The target was the ferredoxin component of the naphthalene 1,2-dioxygenase/salicylate 5-hydroxylase systems, from Archaea.

Target sequence: MTKFLVDKAVNIPEGKLKNITAAGKEIVIANVKGEYYAINNICTHAGAELHEGVLEGKELICPWHGAKWDVQTGDLIWFPQKLKNQQSYNVLIEGDNVFVEI

Starting nanobody, numbered sequentially along the chain: QVQLVETGGGLVQPGGSLRLSCAASGFTLSNVYMGWARQVPGKGLEWVSRISTDGSTKYQDSVKGRFTISRDNAKSTVYLQMNSLKPEDTAVYYCAKLGTAENPDPPLWGQGTQVTVSS

The predicted pose of the binder on its target:
């Protein structure tokens, strides 16, 4: 596992999303009430970029067809058909910085 | 009426290659996003790749560098070239006419073609 810098924590305020590409993976980081979570940025339904969606609590809502993803686990919360879960990643806070492990 | 018919699946050894074809009818191929998804029985659907109206492509992480989506608008056909196949690529592969944020129609899927990667 290698950690990759995402950003300073202050640059990802509560309720906001930040996307990165690291180690060939597209990842979206969400700040939910001061806790940072990370899942794969690419919705498994049709390949939409989840960072362009809407974050409501721990629910990240895909901008194309409205699949709801749990940003903590990557699990599908709601969609009318079964989808493969998003990959989740560990987030580390070190000093003022947010890192993701891949 | 929109129709998508996948062909080219089959049994292949690990490290092998297959080329899937999707014959499309009932719409102008160049006006829409097209894609591929796959599903292992009893598991959730997984998007694999898409090609946009301007020809730009996107791939899910596990297939980057191994799979290539393309299309031939004159033949109304979408392709998926799959190289360096692994057992985890075993699935039913579906061709898709995709909606987007600008055109949010639900995806329309073909009937699928089985790809089996096994020794």
């Amino acid at each position: 596992m290698t950690k990759f810098l995402v950003d300073k924590a202050v640059n990802i305020p509560e309720g906001k999303l930040k996307n990165i590409t690291a180690a060939g993976k597209e990842i979206v980081i969400a700040n939910v009430k001061g806790e940072y979570y990370a899942i794969n940025n690419i919705c498994t339904h049709a390949g939409a970029e989840l960072h362009e969606g809407v974050l409501e609590g721990k629910e990240l809502i895909c901008p194309w067809h409205g699949a709801k993803w749990d940003v903590q686990t990557g699990d599908l919360i709601w969609f009318p058909q079964k989808l493969k879960n998003q990959q989740s990643y560990n987030v580390l806070i070190e000093g003022d910085n947010v890192f993701v492990e891949i | 009426q929109v129709q998508l018919v996948e062909t080219g699946g089959g049994l292949v050894q690990p490290g092998g290659s297959l080329r899937l074809s999707c014959a499309a009818s009932g719409f102008t191929l160049s006006n829409v996003y097209m894609g591929w998804a796959r599903q292992v029985p009893g598991k959730g659907l997984e998007w694999v790749s898409r090609i946009s109206t301007d020809g730009s492509t996107k791939y899910q992480d596990s297939v980057k560098g191994r799979f290539t989506i393309s299309r031939d608008n004159a033949k109304s056909t979408v392709y998926l070239q799959m190289n360096s196949l692994k057992p985890e690529d075993t699935a039913v592969y579906y061709c898709a006419k995709l909606g987007t944020a600008e055109n949010p129609d639900p995806p329309l899927w073909g009937q699928g073609t089985q790809v089996t990667v096994s020794s």

All structures and effects described here were computed, and none rests on a binding measurement.

## Mutant 1: D105G

D105G, in the binder's CDR3, was predicted to weaken binding. D105 had hydrogen-bonded to target H65 through its backbone. Glycine could in principle do the same, yet the mutant had no reliable binding pose, perhaps because the loop became too flexible. The starting design remained the template.

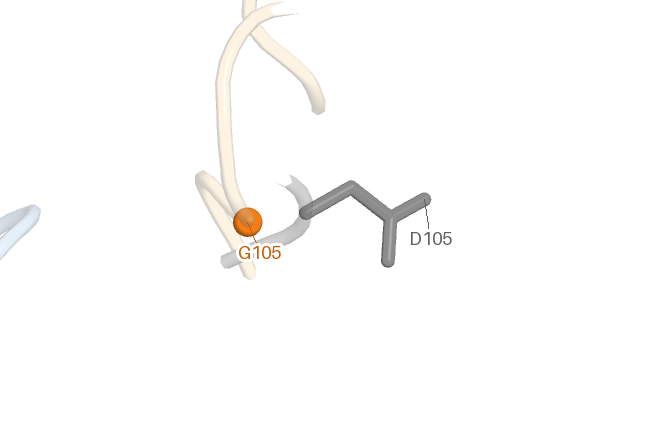
Close-up of D105G, with the old side chain in gray, the new residue in orange and target residues, in views that include any, in blue. Dashes in these pictures mark polar contacts in a single prediction; some don't hold up in repeat predictions, and the text doesn't count them.

## Mutant 2: Y33G+R50K+G99L

With Y33G+R50K+G99L, one substitution in each CDR, predicted affinity decreased. Binder Y33 and R50 had rested against target W64, and R50 had also hydrogen-bonded to the backbone of target G47, whereas binder G99 had only grazed the surface. Losing the aromatic ring and guanidinium group may have mattered, but the complex was too uncertain to tell.

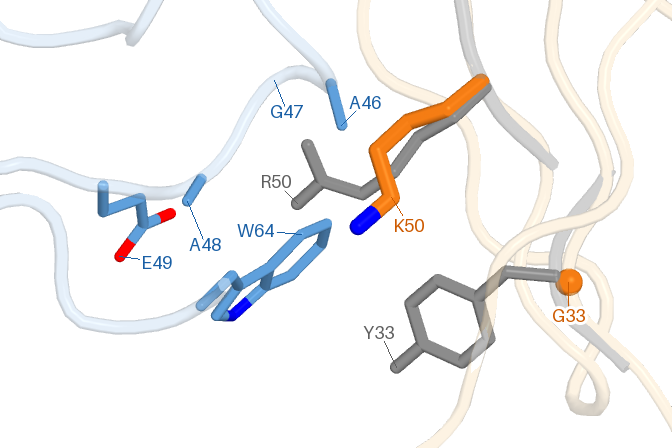
R50K and Y33G laid onto the template's pose, near target A46, G47, E49 and W64.

## Mutant 3: L98G+G99F+D105T

The CDR3 mutant L98G+G99F+D105T was inferior by the score. Binder L98 had lightly brushed target A46, and G99 target W64 and H65. Moving bulk from position 98 to 99 could have reshaped the loop, although no dependable pose emerged and D105T may have contributed.

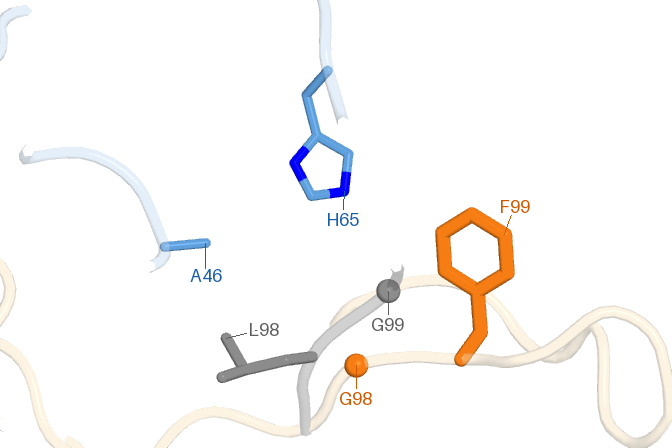
G99F and L98G superimposed on the template's pose, with target A46 and H65.

## Mutant 4: Y33F+R50G+T100R

Y33F+R50G+T100R was expected to reduce affinity. All three original binder residues had leaned on target W64. Phenylalanine kept a ring, but glycine removed the side chain that had reached target G47, and arginine added a long, charged group to CDR3. The mutant could not be placed with confidence, and the template was kept.

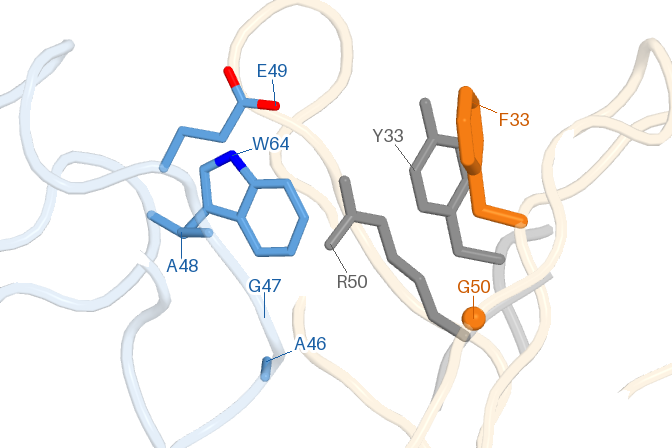
R50G and Y33F beside target A46, G47, E49 and W64.

## Mutant 5: T100I+P104L+D105L

With T100I+P104L+D105L in CDR3, the modelled interface improved. I100 gave up threonine's contact with target W64, L104 only skimmed target H65, and L105 kept the backbone hydrogen bond to that histidine.

The gains lay elsewhere. Binder E102 and N103 settled against target W64 as binder Y33 left it, and framework D61 bonded to the backbone of target E26. Binder R50 lost its hydrogen bond to target G47, and binder K58 its salt bridge to target E26. The substitutions probably acted by rearranging the loop, though none could be credited alone. All three entered the template.

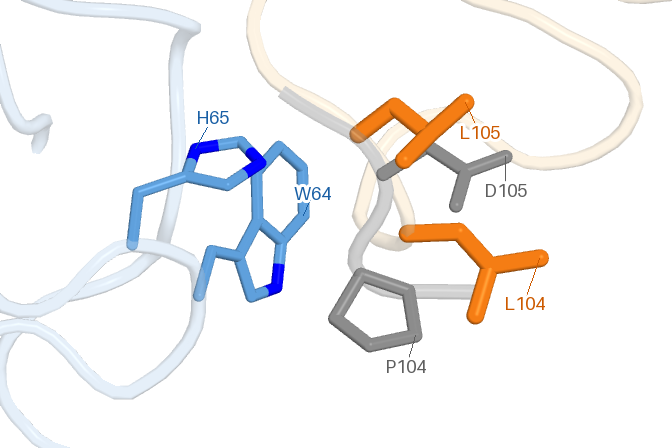
D105L and P104L with target W64 and H65.

## Mutant 6: P107L

P107L, near the end of CDR3, was predicted to strengthen binding greatly. Proline had lain against target H45, whereas leucine made no consistent target contact, so the benefit was presumably indirect. Removing the proline ring may have let the loop, and the whole binder, sit differently.

Binder K58 regained its salt bridge with target E26, and framework Q60 hydrogen-bonded to the backbone of target I42. There were apparent costs too: framework R38 approached the like-charged target K84, framework W47 lost a hydrogen bond to target A46, and binder E102 left target W64. Binder L105 now rested on target H65 without its backbone bond. P107L was carried forward.

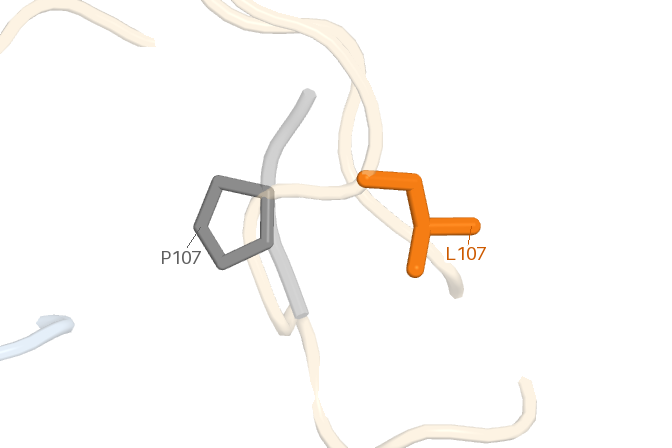
P107L, with the previous binder laid onto the new pose.

## Mutant 7: N103S

Predicted affinity decreased sharply with N103S. This CDR3 asparagine had both lain against target W64 and hydrogen-bonded through its backbone to target H65. Serine is also polar but may have been too short to cover the tryptophan, and it yielded no trustworthy pose.

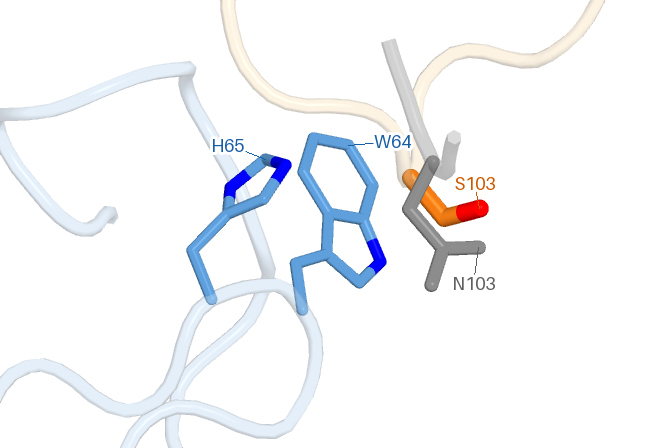
N103S next to target W64 and H65.

## Mutant 8: K58W+E102L+L104N

K58W+E102L+L104N was far inferior by the score. In CDR2, K58 had formed salt bridges with target E26 and E49, which neutral tryptophan cannot make. In CDR3, the E102 backbone had bonded to target H65, and L104 had covered part of target W64. Two separate patches were thus altered, and the uncertain model could not show which mattered more.

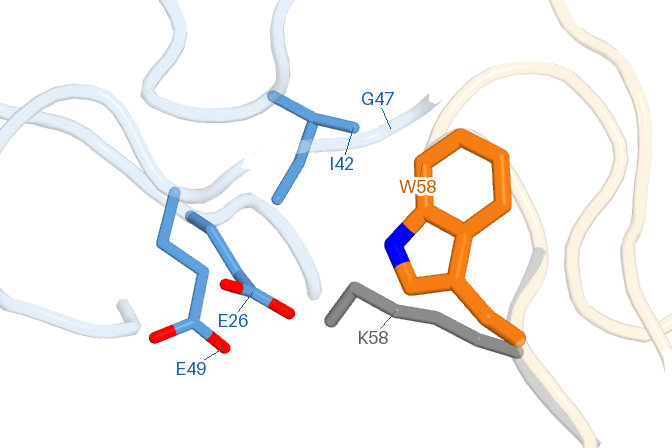
K58W placed on the template's pose, among target E26, I42, G47 and E49.

## Mutant 9: K58G

On its own, K58G was expected to reduce affinity greatly. It removed the positive side chain that had paired with target E26 and E49, and no well-defined complex remained. With CDR3 unchanged, this suggested that the lysine's reach into the acidic patch helped anchor the binder.

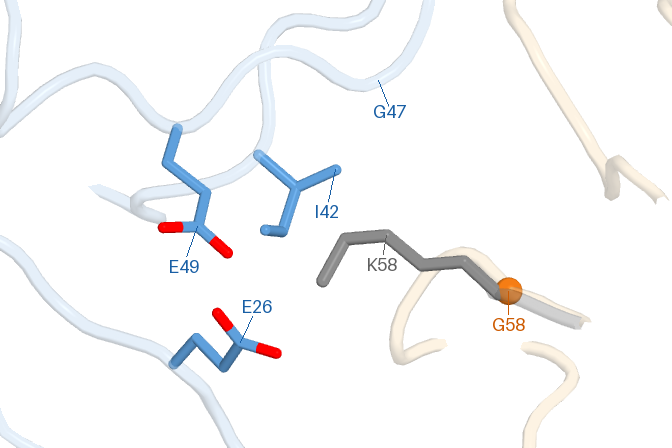
K58G overlaid on the template's pose, facing target E26, I42, G47 and E49.

## Mutant 10: I100T+L104P+L105D

The modelled interface deteriorated severely with I100T+L104P+L105D, which restored the starting sequence except for L107. Binder I100 had no lasting target contact, but L104 and L105 had lain against target W64 and H65, respectively. The pose became unreliable, implying that P107L needed the earlier loop changes to deliver its large gain.

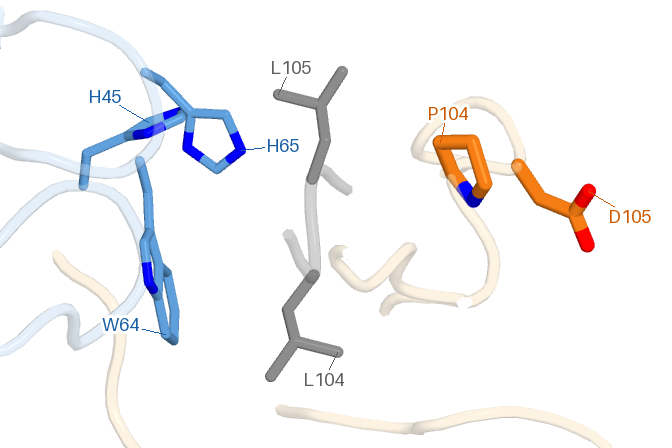
L104P and L105D laid onto the template's pose, with target H45, W64 and H65.

## Mutant 11: G99I+L104P+L105D

G99I+L104P+L105D was predicted to weaken binding markedly. Keeping I100 did not preserve a credible pose once the leucines on target W64 and H65 had become a rigid proline and a charged aspartate. Binder G99 had made no regular contact, though a branched side chain there might also have strained the loop.

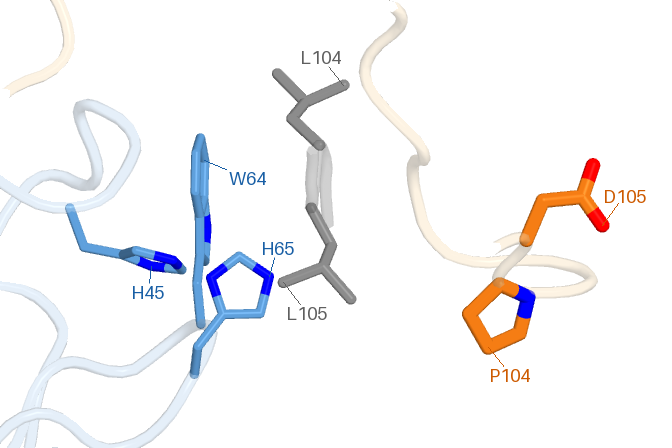
L104P and L105D of this mutant on the template's pose, near target H45, W64 and H65.

## Mutant 12: K58G+N103S+L105F

For K58G+N103S+L105F, predicted affinity decreased steeply. The substitutions affected the salt bridges to target E26 and E49 and the contacts with target W64 and H65, leaving the binder's position unresolved. Since K58G and N103S had each been very damaging alone, little could be learned about phenylalanine at 105.

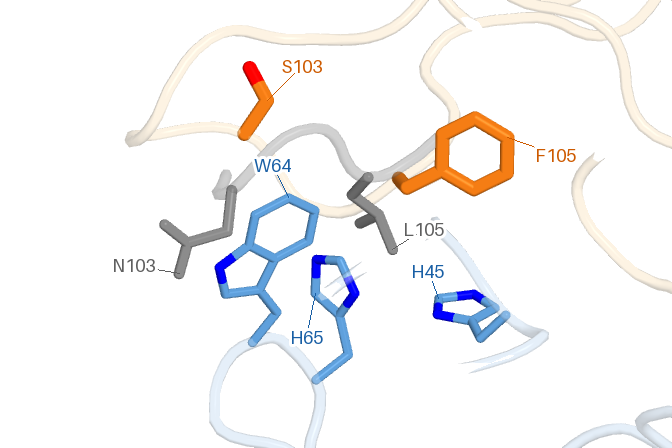
L105F and N103S superimposed on the template's pose, beside target H45, W64 and H65.

## Mutant 13: L104N+L105F+P106M

By the score, L104N+L105F+P106M was much inferior to the template. A polar amide replaced the leucine on target W64, and a larger ring the leucine on target H65. Binder P106 had only brushed target H45 but may have helped shape CDR3. No convincing pose was found, and the three effects could not be separated.

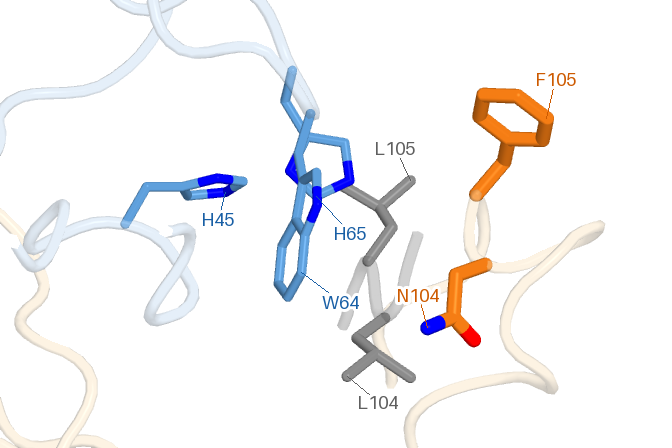
L104N and L105F placed on the template's pose, with target H45, W64 and H65.

## Mutant 14: N103Y

N103Y was expected to reduce affinity substantially. An aromatic residue might seem a natural partner for target W64, but asparagine's contacts with that ring and target H65 gave way to an ill-defined complex. As both smaller serine and larger tyrosine fared poorly, the position appeared to need a close fit.

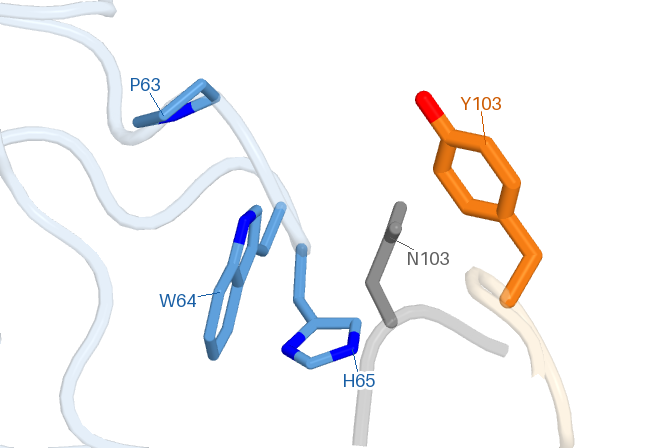
N103Y overlaid on the template's pose, near target P63, W64 and H65.

## Mutant 15: L105T

With L105T, the modelled interface deteriorated greatly. Leucine had offered a nonpolar surface to target H65. Threonine, which is shorter, more polar and branched next to the backbone, probably could not reproduce that contact, although its own placement was uncertain.

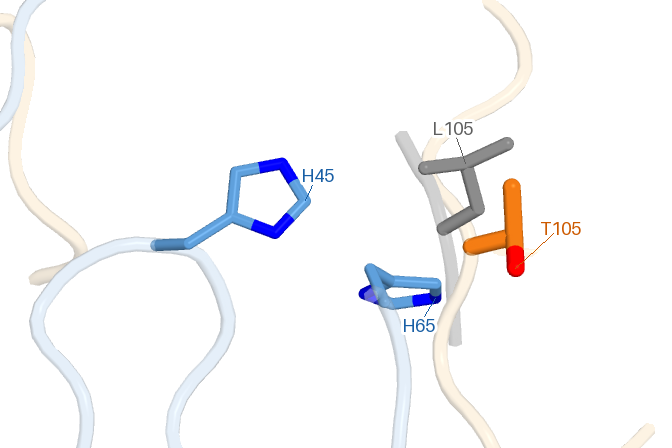
L105T laid onto the template's pose, beside target H45 and H65.

## Mutant 16: L105G

L105G was predicted to weaken binding considerably. Here the model was clear enough to interpret: glycine made a backbone hydrogen bond to target H65 in place of leucine's packing. Binder E102 lost its own bond to that histidine and moved against target W64, while binder L104 lost contact with the tryptophan. The L105 side chain therefore seemed to organize its neighbours as well as touch the target.

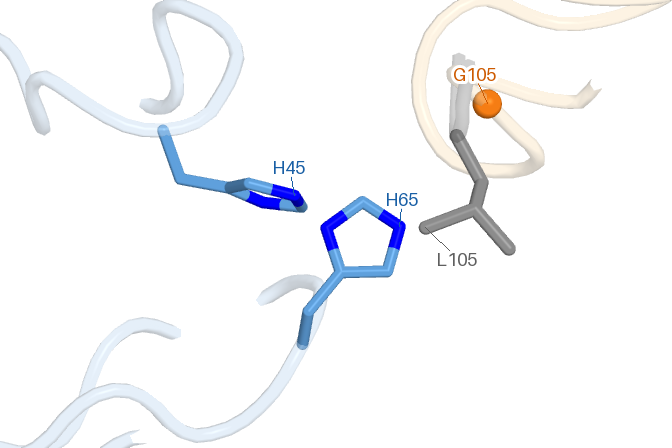
L105G with target H45 and H65.

## Mutant 17: G99A+L104P+L105D

G99A+L104P+L105D brought a large decrease in predicted affinity. The leucines on target W64 and H65 were again removed, and again no reliable pose resulted. Mutants containing L104P+L105D had now fared badly with glycine, isoleucine or alanine at 99, pointing to the shared pair as the likely cause.

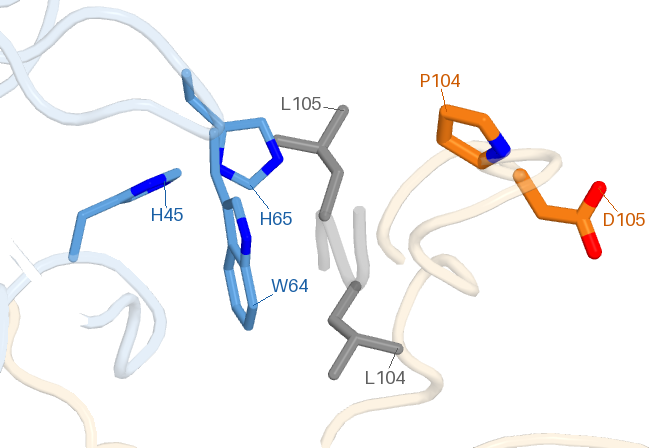
L104P and L105D set onto the template's pose, alongside target H45, W64 and H65.

## What the predictions favored

The best design carried T100I+P104L+D105L+P107L. It was far superior to the starting nanobody by the score, and its interface was modelled with confidence.

Final sequence: QVQLVETGGGLVQPGGSLRLSCAASGFTLSNVYMGWARQVPGKGLEWVSRISTDGSTKYQDSVKGRFTISRDNAKSTVYLQMNSLKPEDTAVYYCAKLGIAENLLPLLWGQGTQVTVSS

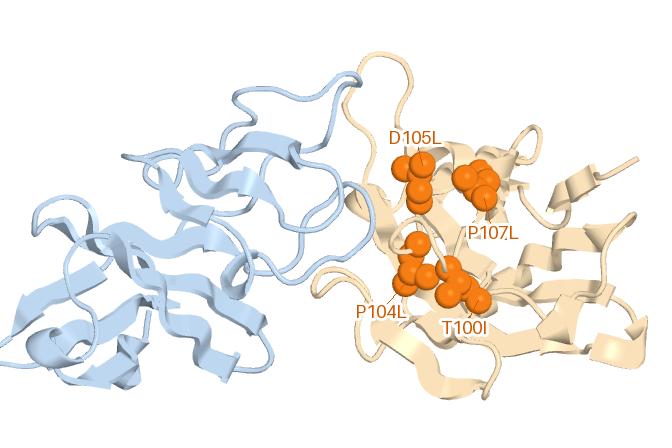
The whole final complex, with the target in pale blue, the binder in pale orange and the side chains that differ from the start as orange spheres.

Much of the modelled interface came from the framework. Binder G42 and L45 made backbone hydrogen bonds to target K82, binder E46 paired with target K84, and binder W47 lay across target I42 and T44 through G47. Binder Q60 engaged target I42, binder D61 met target K25, E26 and N40, and binder K64 formed a salt bridge with target E26. These positions were never varied, so the case for keeping them rested on their contacts alone.

Among the tested positions, the predictions favored a positively charged lysine at 58 for target E26 and E49. Against target W64 and H65, they favored a CDR3 presenting backbone hydrogen bonds from 102 and 103, a medium-sized asparagine at 103, and nonpolar leucines at 104 and 105. Leucine was preferred to proline at 107, probably for its effect on loop shape, while the contribution of I100 was never isolated. The predictions disfavored removing the lysine at 58, shrinking or enlarging 103, putting threonine or glycine at 105, and returning to proline and aspartate at 104 and 105.